# Side-chain swaps in a minibinder against a bacterial SHSP domain

The target was a bacterial SHSP domain-containing protein.

Target sequence: MEKTKLVPPVDVYETGDKYILVLDMPGADKEKIEVTAENEKLTVKGTAAVVSEEWTPLSSEFALGDYFREFTIGHKIDQEKIDAKYDNGVLTVELGKSELAKPRKIEVKLN

Starting minibinder: GYRRRVYRQRQEPIQEVSPEKYEEVREELKRKAKEESPDLEAKVMRLRRGEKYYILPVIAELRVSYIARLQ

The predicted pose of the binder on its target:
């Protein structure tokens, strides 16, 4: 069975210090999920687990395949503050904001 | 940011199901999802590995999500 390239659906949340991406990637092999940040791009890849372990699909009510999604990330993201976890078919990626993107209080001098 | 409708899917554990029980288990999974919420739908994949048969359930829900802009 030829595998389909799938674009995972995503929810995006923002807090004061980070962005949170929640991607639906059912059927992916958790050991073959790749999250990379390079050249202002965040790339998410996943490989279908059930096909790679000599499973034979007999029928399916949903699409199964390899996942690919790419995001443009700007200077507001600190690429050293990225964390990812996969559980129950859902990949959660946390993107820390750079210090340049956070509000700062300016101290007011008083006489 | 902005809000957008998104079709959410989560996977539940794969389980072994004999061929003669497949439709019974499939229908029960769908019934239980609707009992939890009318906005949920259970979808299944039937799989074989060796001489054993399995069902992989995915619970699908339509919901509104917030999308922040990433550049």
């Amino acid at each position: 069975m030829e595998k389909t390239k799938l674009v995972p659906p995503v929810d995006v949340y923002e807090t004061g210090d980070k962005y949170i991406l929640v991607l639906d990637m059912p059927g992916a092999d958790k050991e073959k999920i790749e999250v990379t940040a390079e050249n202002e791009k965040l790339t998410v890849k996943g490989t279908a687990a059930v096909v790679s372990e000599e499973w034979t699909p007999l029928s399916s009510e949903f699409a199964l395949g390899d996942y690919f999604r790419e995001f443009t990330i700007g200077h507001k993201i600190d690429q050293e503050k990225i964390d990812a976890k996969y559980d129950n078919g859902v990949l959660t990626v946390e993107l820390g904001k750079s210090e340049l993107a956070k509000p700062r209080k300016i101290e007011v001098k008083l006489n | 940011g902005y809000r957008r409708r998104v079709y959410r899917q989560r996977q539940e554990p794969i389980q072994e199901v004999s061929p003669e029980k497949y439709e019974e288990v499939r229908e029960e999974l769908k019934r239980k999802a609707k009992e939890e919420s009318p906005d949920l739908e259970a979808k299944v994949m039937r799989l074989r590995r060796g001489e054993k048969y399995y069902i992989l359930p995915v619970i699908a829900e339509l919901r509104v999500s917030y999308i922040a802009r990433l550049q």

All structures and binding outcomes here came from computational prediction, and none was measured.

## The first and second strands

The first variant made the binder swaps Gln11Glu and Arg48Lys, and ranked about level with the start. On the first strand, Glu11 kept glutamine's hydrogen bond to the backbone of target Gly27 and added contact with Pro26. On the second, Lys48 paired with the backbone of target Thr56 and rested on Leu58, just as arginine had. The starting design remained the template, meaning the best design so far, from which each variant was made and against which it was judged.

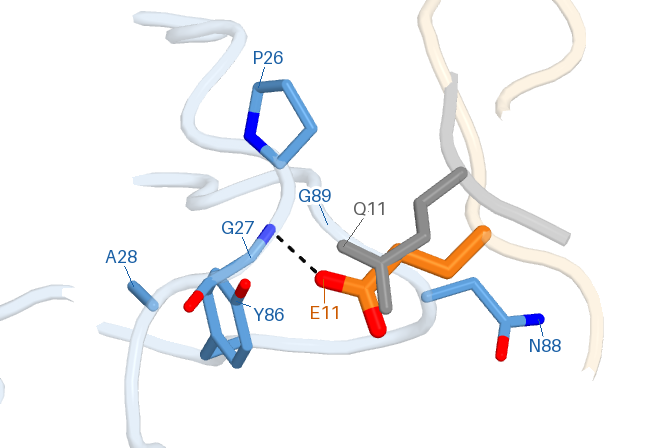
Gln11Glu near target Pro26, Gly27 and Asn88, with the old side chain gray, the new one orange and target residues blue. The close-ups each come from a single predicted structure, whose polar contacts are dashed; the text follows the consensus of the predictions, so the two can differ.

Arg46Tyr with Arg48Lys ranked higher and became the template. Both second-strand positions kept their backbone bonds, 46 to target Leu58 and Ser59 and 48 to target Thr56, and both still lay against Leu58. Elsewhere, binder Arg8, Gln11 and Ile67 gained contact with target Val10, Gly89 and Val12, respectively. An aromatic ring may cover a leucine better than arginine does, although tyrosine was never tested alone.

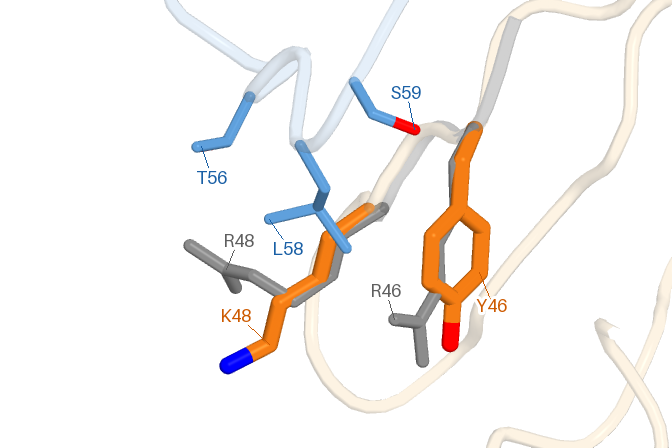
Arg46Tyr and Arg48Lys beside target Thr56, Leu58 and Ser59.

Next came Tyr7Trp and Met45Leu, which ranked higher and were both carried forward. On the first strand, tryptophan only grazed target Pro9 and Asp24, like the tyrosine before it. On the second, leucine took over methionine's contacts with target Ser60, Phe62 and Leu64. Leucine suits such a largely nonpolar patch, but the contacts did not explain the gain.

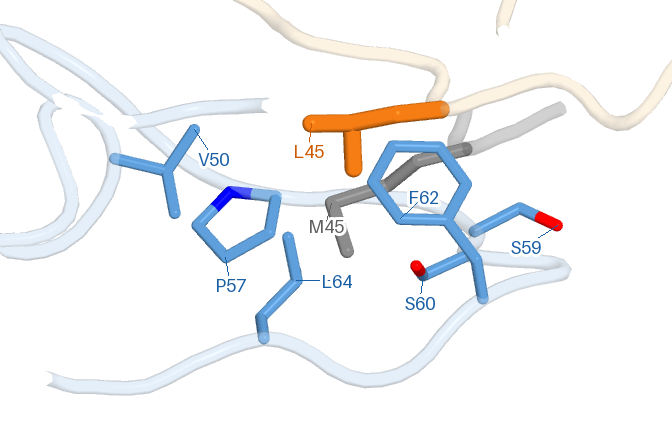
Met45Leu among target Ser60, Phe62 and Leu64.

Restoring two arginines with Tyr46Arg and Lys48Arg gave a lower-ranking variant. Strand pairing and contact with target Leu58 persisted, but binder Tyr66 lost its backbone hydrogen bond to target Asp11, while other contacts formed elsewhere. This agreed with the earlier comparison and suggested that paired arginines were a poorer cover for that leucine.

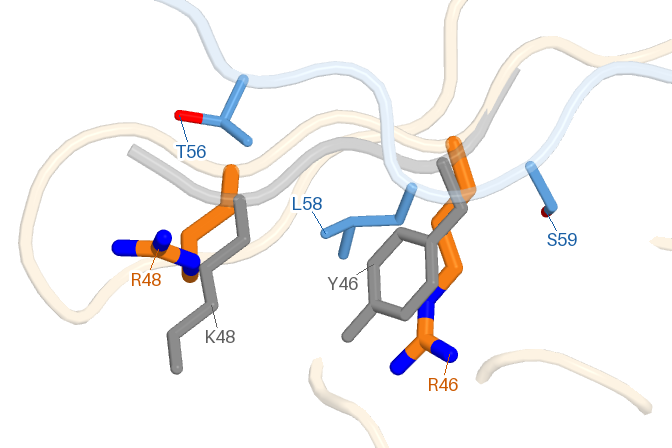
Tyr46Arg and Lys48Arg alongside target Thr56, Leu58 and Ser59.

## The third strand and target Asp11

With Tyr53Glu and Arg63Asn, both on the binder's third strand, the design ranked far lower. Glu53 still touched target Leu58, but placed a charge where a ring had been. Arg63 had formed a salt bridge with target Asp11, whereas the shorter, neutral asparagine found no lasting partner. The binder shifted, and its Ser65 and Tyr66 also lost their hydrogen bonds to Asp11. Either swap could have been responsible.

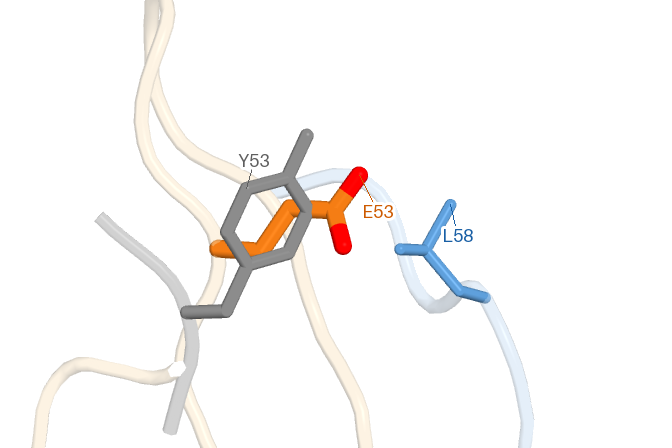
Tyr53Glu next to target Leu58.

Arg49Lys plus Arg63His also ranked far below the template. On the second strand, Lys49 stayed against target Glu54 and Trp55 and made a salt bridge to the former. His63 offered target Asp11 a hydrogen bond in place of arginine's salt bridge, and binder Arg8 lost contact with target Pro9, Val10 and Vel22's backbone. Both replacements at 63 removed a charge pair, which suggested that it mattered, though neither was made alone.

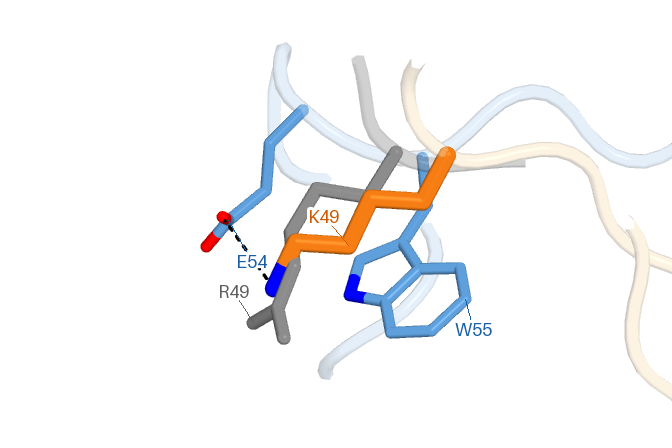
Arg49Lys beside target Glu54 and Trp55.

## The target's loops and Leu58

The first-strand pair Gln9Ile and Gln11Leu ranked far lower. In the template, Gln9 had bonded through its backbone to target Asp24 and leaned on Pro26, while Gln11 had hydrogen-bonded to the backbones of target Gly27 and Asn88. The variant could not be placed reliably on the target, so its contacts were unknown. Exposed loop backbone plausibly needed a polar partner, which neither new side chain could supply.

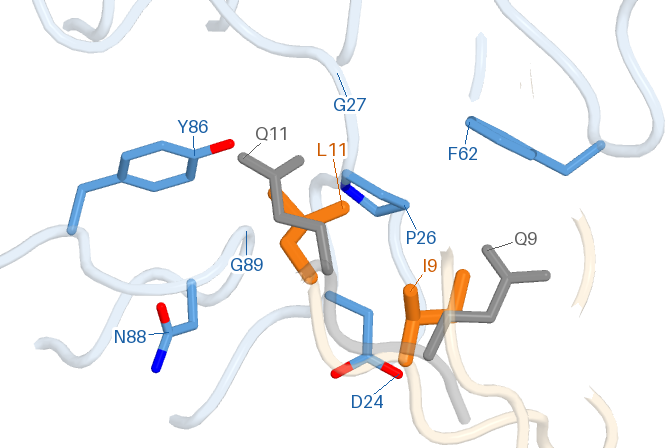
Gln9Ile and Gln11Leu, overlaid on the template's pose, near target Asp24, Pro26, Gly27 and Asn88.

Glu36Ala together with Lys48Ile ranked higher, giving a new template. Position 36, in the binder's helix, had no consistent contact with the target before or after. Ile48 kept lysine's backbone pairing with target Thr56 and its contact with Leu58. A beta-branched, nonpolar residue favors strands and suits a leucine neighbor, so that may have helped, but an indirect effect of the helix-friendly alanine was also possible.

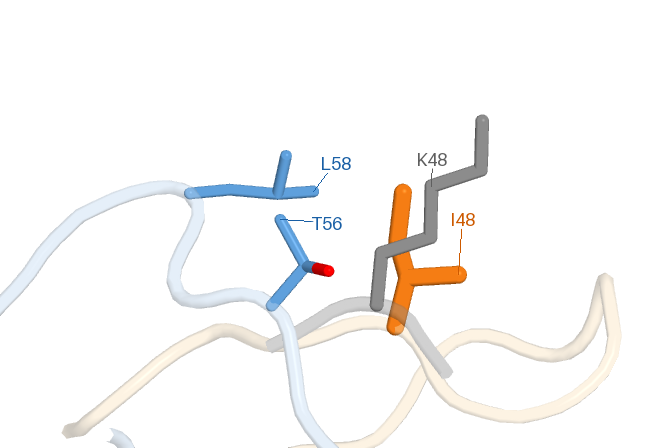
Lys48Ile against target Thr56 and Leu58.

A variant carrying Gln11Phe and Ile48Lys ranked far lower. Phe11 lay against target Pro26, Gly27 and Phe62, giving up glutamine's hydrogen bonds to Gly27 and Asn88. Lys48 made the same contacts as isoleucine, while binder Arg8 came away from target Pro9, Val10 and Val22. Nonpolar contact seemed a poor substitute for hydrogen bonding at 11, though the reversal at 48 may have shared the blame.

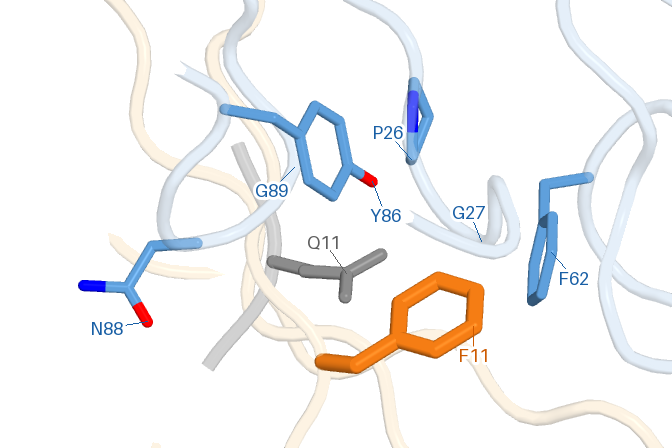
Gln11Phe among target Pro26, Gly27, Phe62 and Asn88.

## The binder's C-terminal end and the Trp55 patch

Combining Arg10Ile with Gln71Asn sent the design far down the ranking. On the first strand, either residue at 10 only brushed target Asn88 and Val90. At the binder's terminus, Gln71 had skimmed target Lys76, and Asn71 stayed similarly loose near Thr72, Gly74 and Lys76. These faint contacts hardly accounted for the drop, although binder Arg8 again lost its hold on target Pro9, Val10 and Val22.

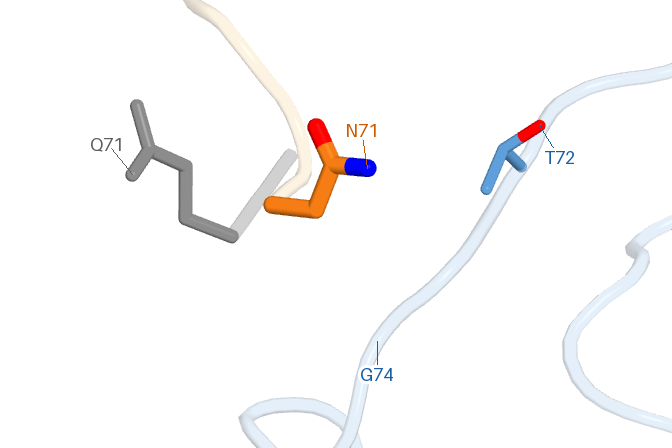
Gln71Asn near target Thr72 and Gly74.

Arg49Lys and Tyr66Ile ranked higher, and both entered the template. Lys49 stayed on target Trp55 but formed its salt bridge with Glu53, where arginine had used Glu54. On the fourth strand, Ile66 preserved tyrosine's backbone bonds to target Asp11 and Val12 and its packing against Asp11 and Tyr13. Binder Gln71 gained a backbone bond to target Gly74 and contact with Lys76. Isoleucine may have steadied the strand, but the two contributions were not separated. Since Lys49 was tolerated here, His63 looked the likelier cause of the earlier drop.

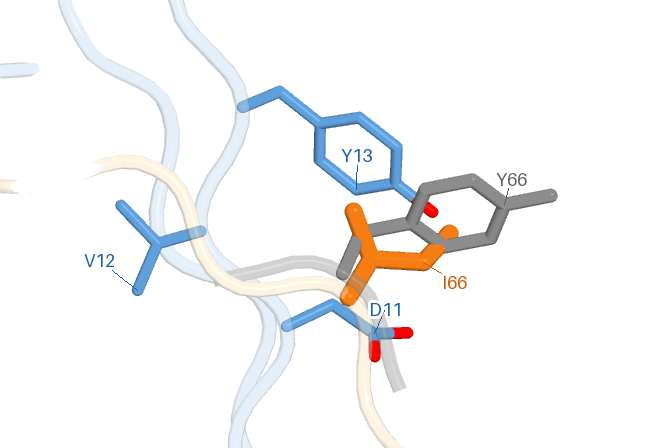
Tyr66Ile alongside target Asp11, Val12 and Tyr13.

Leu45Lys with Lys49Asn ranked far lower. Leu45 had nestled among target Trp55, Pro57, Ser60, Phe62 and Leu64, and Lys49 had paired with target Glu53. No dependable binding arrangement was predicted for the variant. Burying a charge in that greasy patch would probably be costly, and asparagine could not have kept the salt bridge.

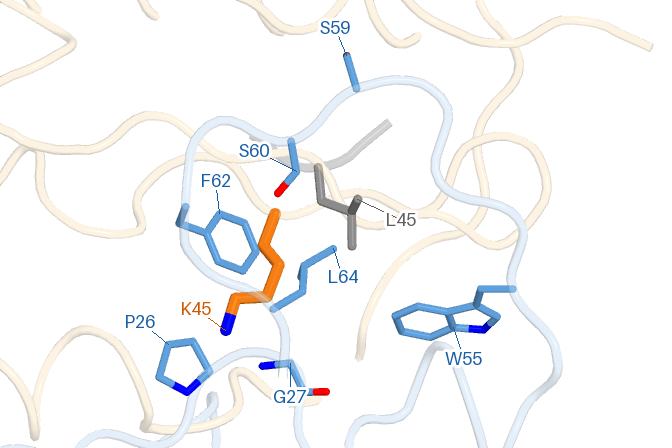
Leu45Lys, superimposed on the template's pose, amid target Trp55, Phe62 and Leu64.

## Around target Asp11, Asp24 and Phe62

Swapping in Arg8Gln and Ser65Ile left the variant ranked far below the template. On the first strand, Arg8 had bridged target Asp11 and Asp24, bonded to the backbone of Val22 and lain along Pro9 and Val10. Glutamine managed only a hydrogen bond to Asp11. At loop position 65, isoleucine lost serine's bond to the backbone of target Val10, and neighboring binder Ile66 came unpaired from target Val12. Both swaps removed polar contacts, which likely loosened this whole region.

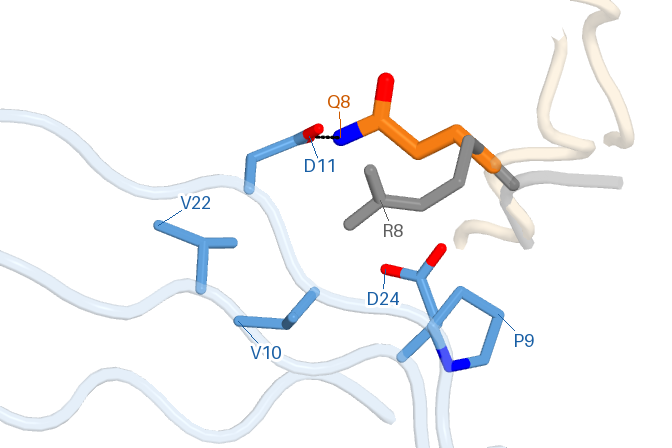
Arg8Gln near target Val10, Asp11, Val22 and Asp24.

Lys43Tyr and Gln71Leu likewise ranked far lower. On the second strand, Lys43 had touched target Glu61 and Phe62, whereas tyrosine reached only Glu61 and offered that acid no positive charge. Leu71 settled against target Ile73, abandoning glutamine's backbone bond to Gly74 and contact with Lys76. Binder Ser65 and Ile66 also lost hydrogen bonds to target Val10 and Asp11, so the cost may have been spread across several sites.

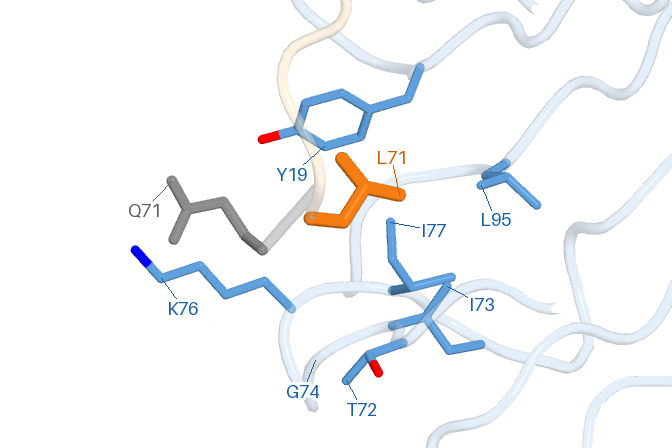
Gln71Leu beside target Ile73, Gly74 and Lys76.

For Gln9Ala plus Leu56Phe, the ranking was far lower too. Ala9 retained the backbone bond to target Asp24 but no longer reached Pro26. On the third strand, Leu56 had rested on target Trp55, while the bulkier phenylalanine met Gly27, Val50, Phe62 and Leu64 instead. Binder Ile66 lost its grip on target Asp11. The ring may have disturbed the fit despite touching more of the target, or the lost proline contact may have mattered.

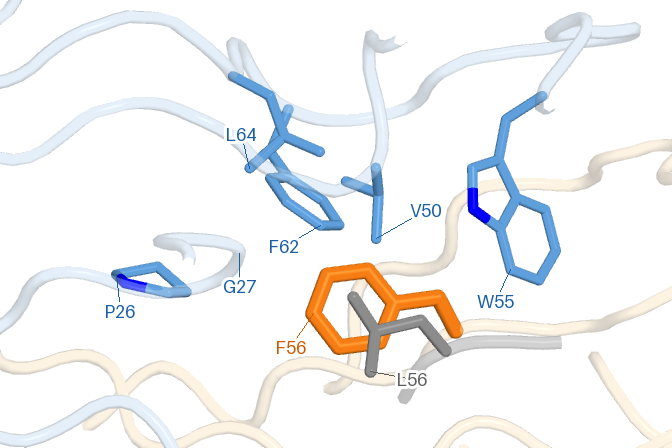
Leu56Phe among target Gly27, Val50, Trp55, Phe62 and Leu64.

Val6Ile and Arg8Leu, both on the first strand, ranked far lower. Position 6 stayed at the fringe of target Pro9 with either side chain. Leu8 still touched target Asp24 but could make none of arginine's salt bridges or side-chain hydrogen bonds, and binder Ser65 and Ile66 lost their bonds to the target's Val10 to Val12 stretch. Alongside the Gln8 variant, this suggested that the acidic site wanted a long, positive side chain.

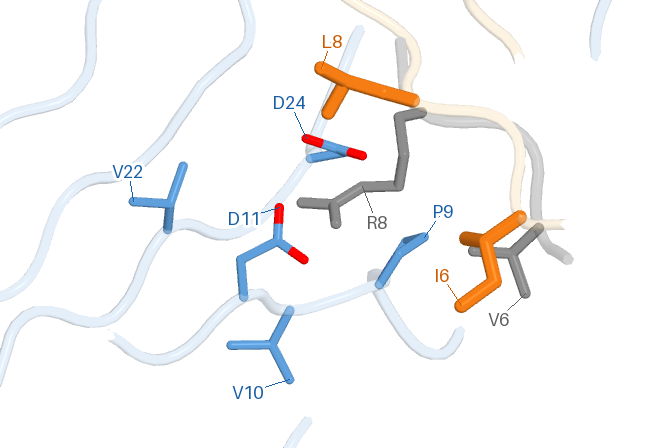
Val6Ile and Arg8Leu near target Pro9, Asp11 and Asp24.

## The whole interface

The best design was the template that emerged from Arg49Lys and Tyr66Ile. It ranked far higher than the start and had a confidently predicted interface. Altogether it carried Tyr7Trp, Glu36Ala, Met45Leu, Arg46Tyr, Arg48Ile, Arg49Lys and Tyr66Ile.

Final sequence: GYRRRVWRQRQEPIQEVSPEKYEEVREELKRKAKEASPDLEAKVLYLIKGEKYYILPVIAELRVSIIARLQ

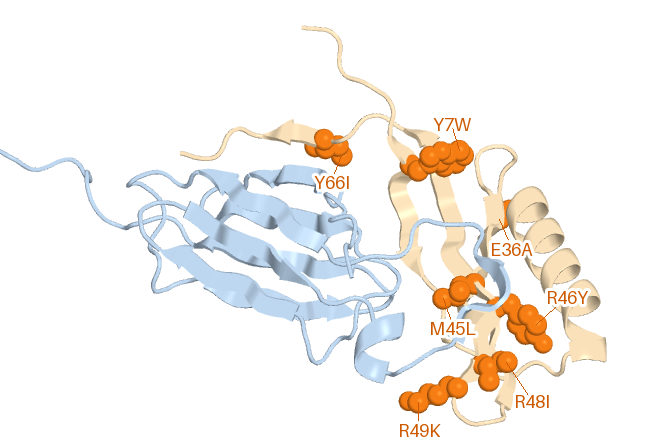
The final complex, with the target pale blue, the binder pale orange and side chains that differ from the start as orange spheres.

The predictions favored a binder that paired its second strand with the target's Thr56 to Glu61 stretch and its fourth strand with target Val12. Along those strands they favored uncharged packing residues: Leu45 in the target's Trp55 and Phe62 patch, Tyr46 and Ile48 over target Leu58, and Ile66 against target Tyr13. Elsewhere the preference was polar, with binder Arg8 and Arg63 facing target Asp11, Arg8 also reaching target Asp24, and binder Gln11 and Ser65 hydrogen-bonding to the target's backbone.

Because the swaps came in pairs, advice on any single position remains an inference. On that footing, the predictions disfavored removing the positive charge at binder position 8 or 63, putting a charge at 45 or 53, enlarging Leu56, and replacing Gln9, Gln11, Ser65 or Gln71 with nonpolar residues.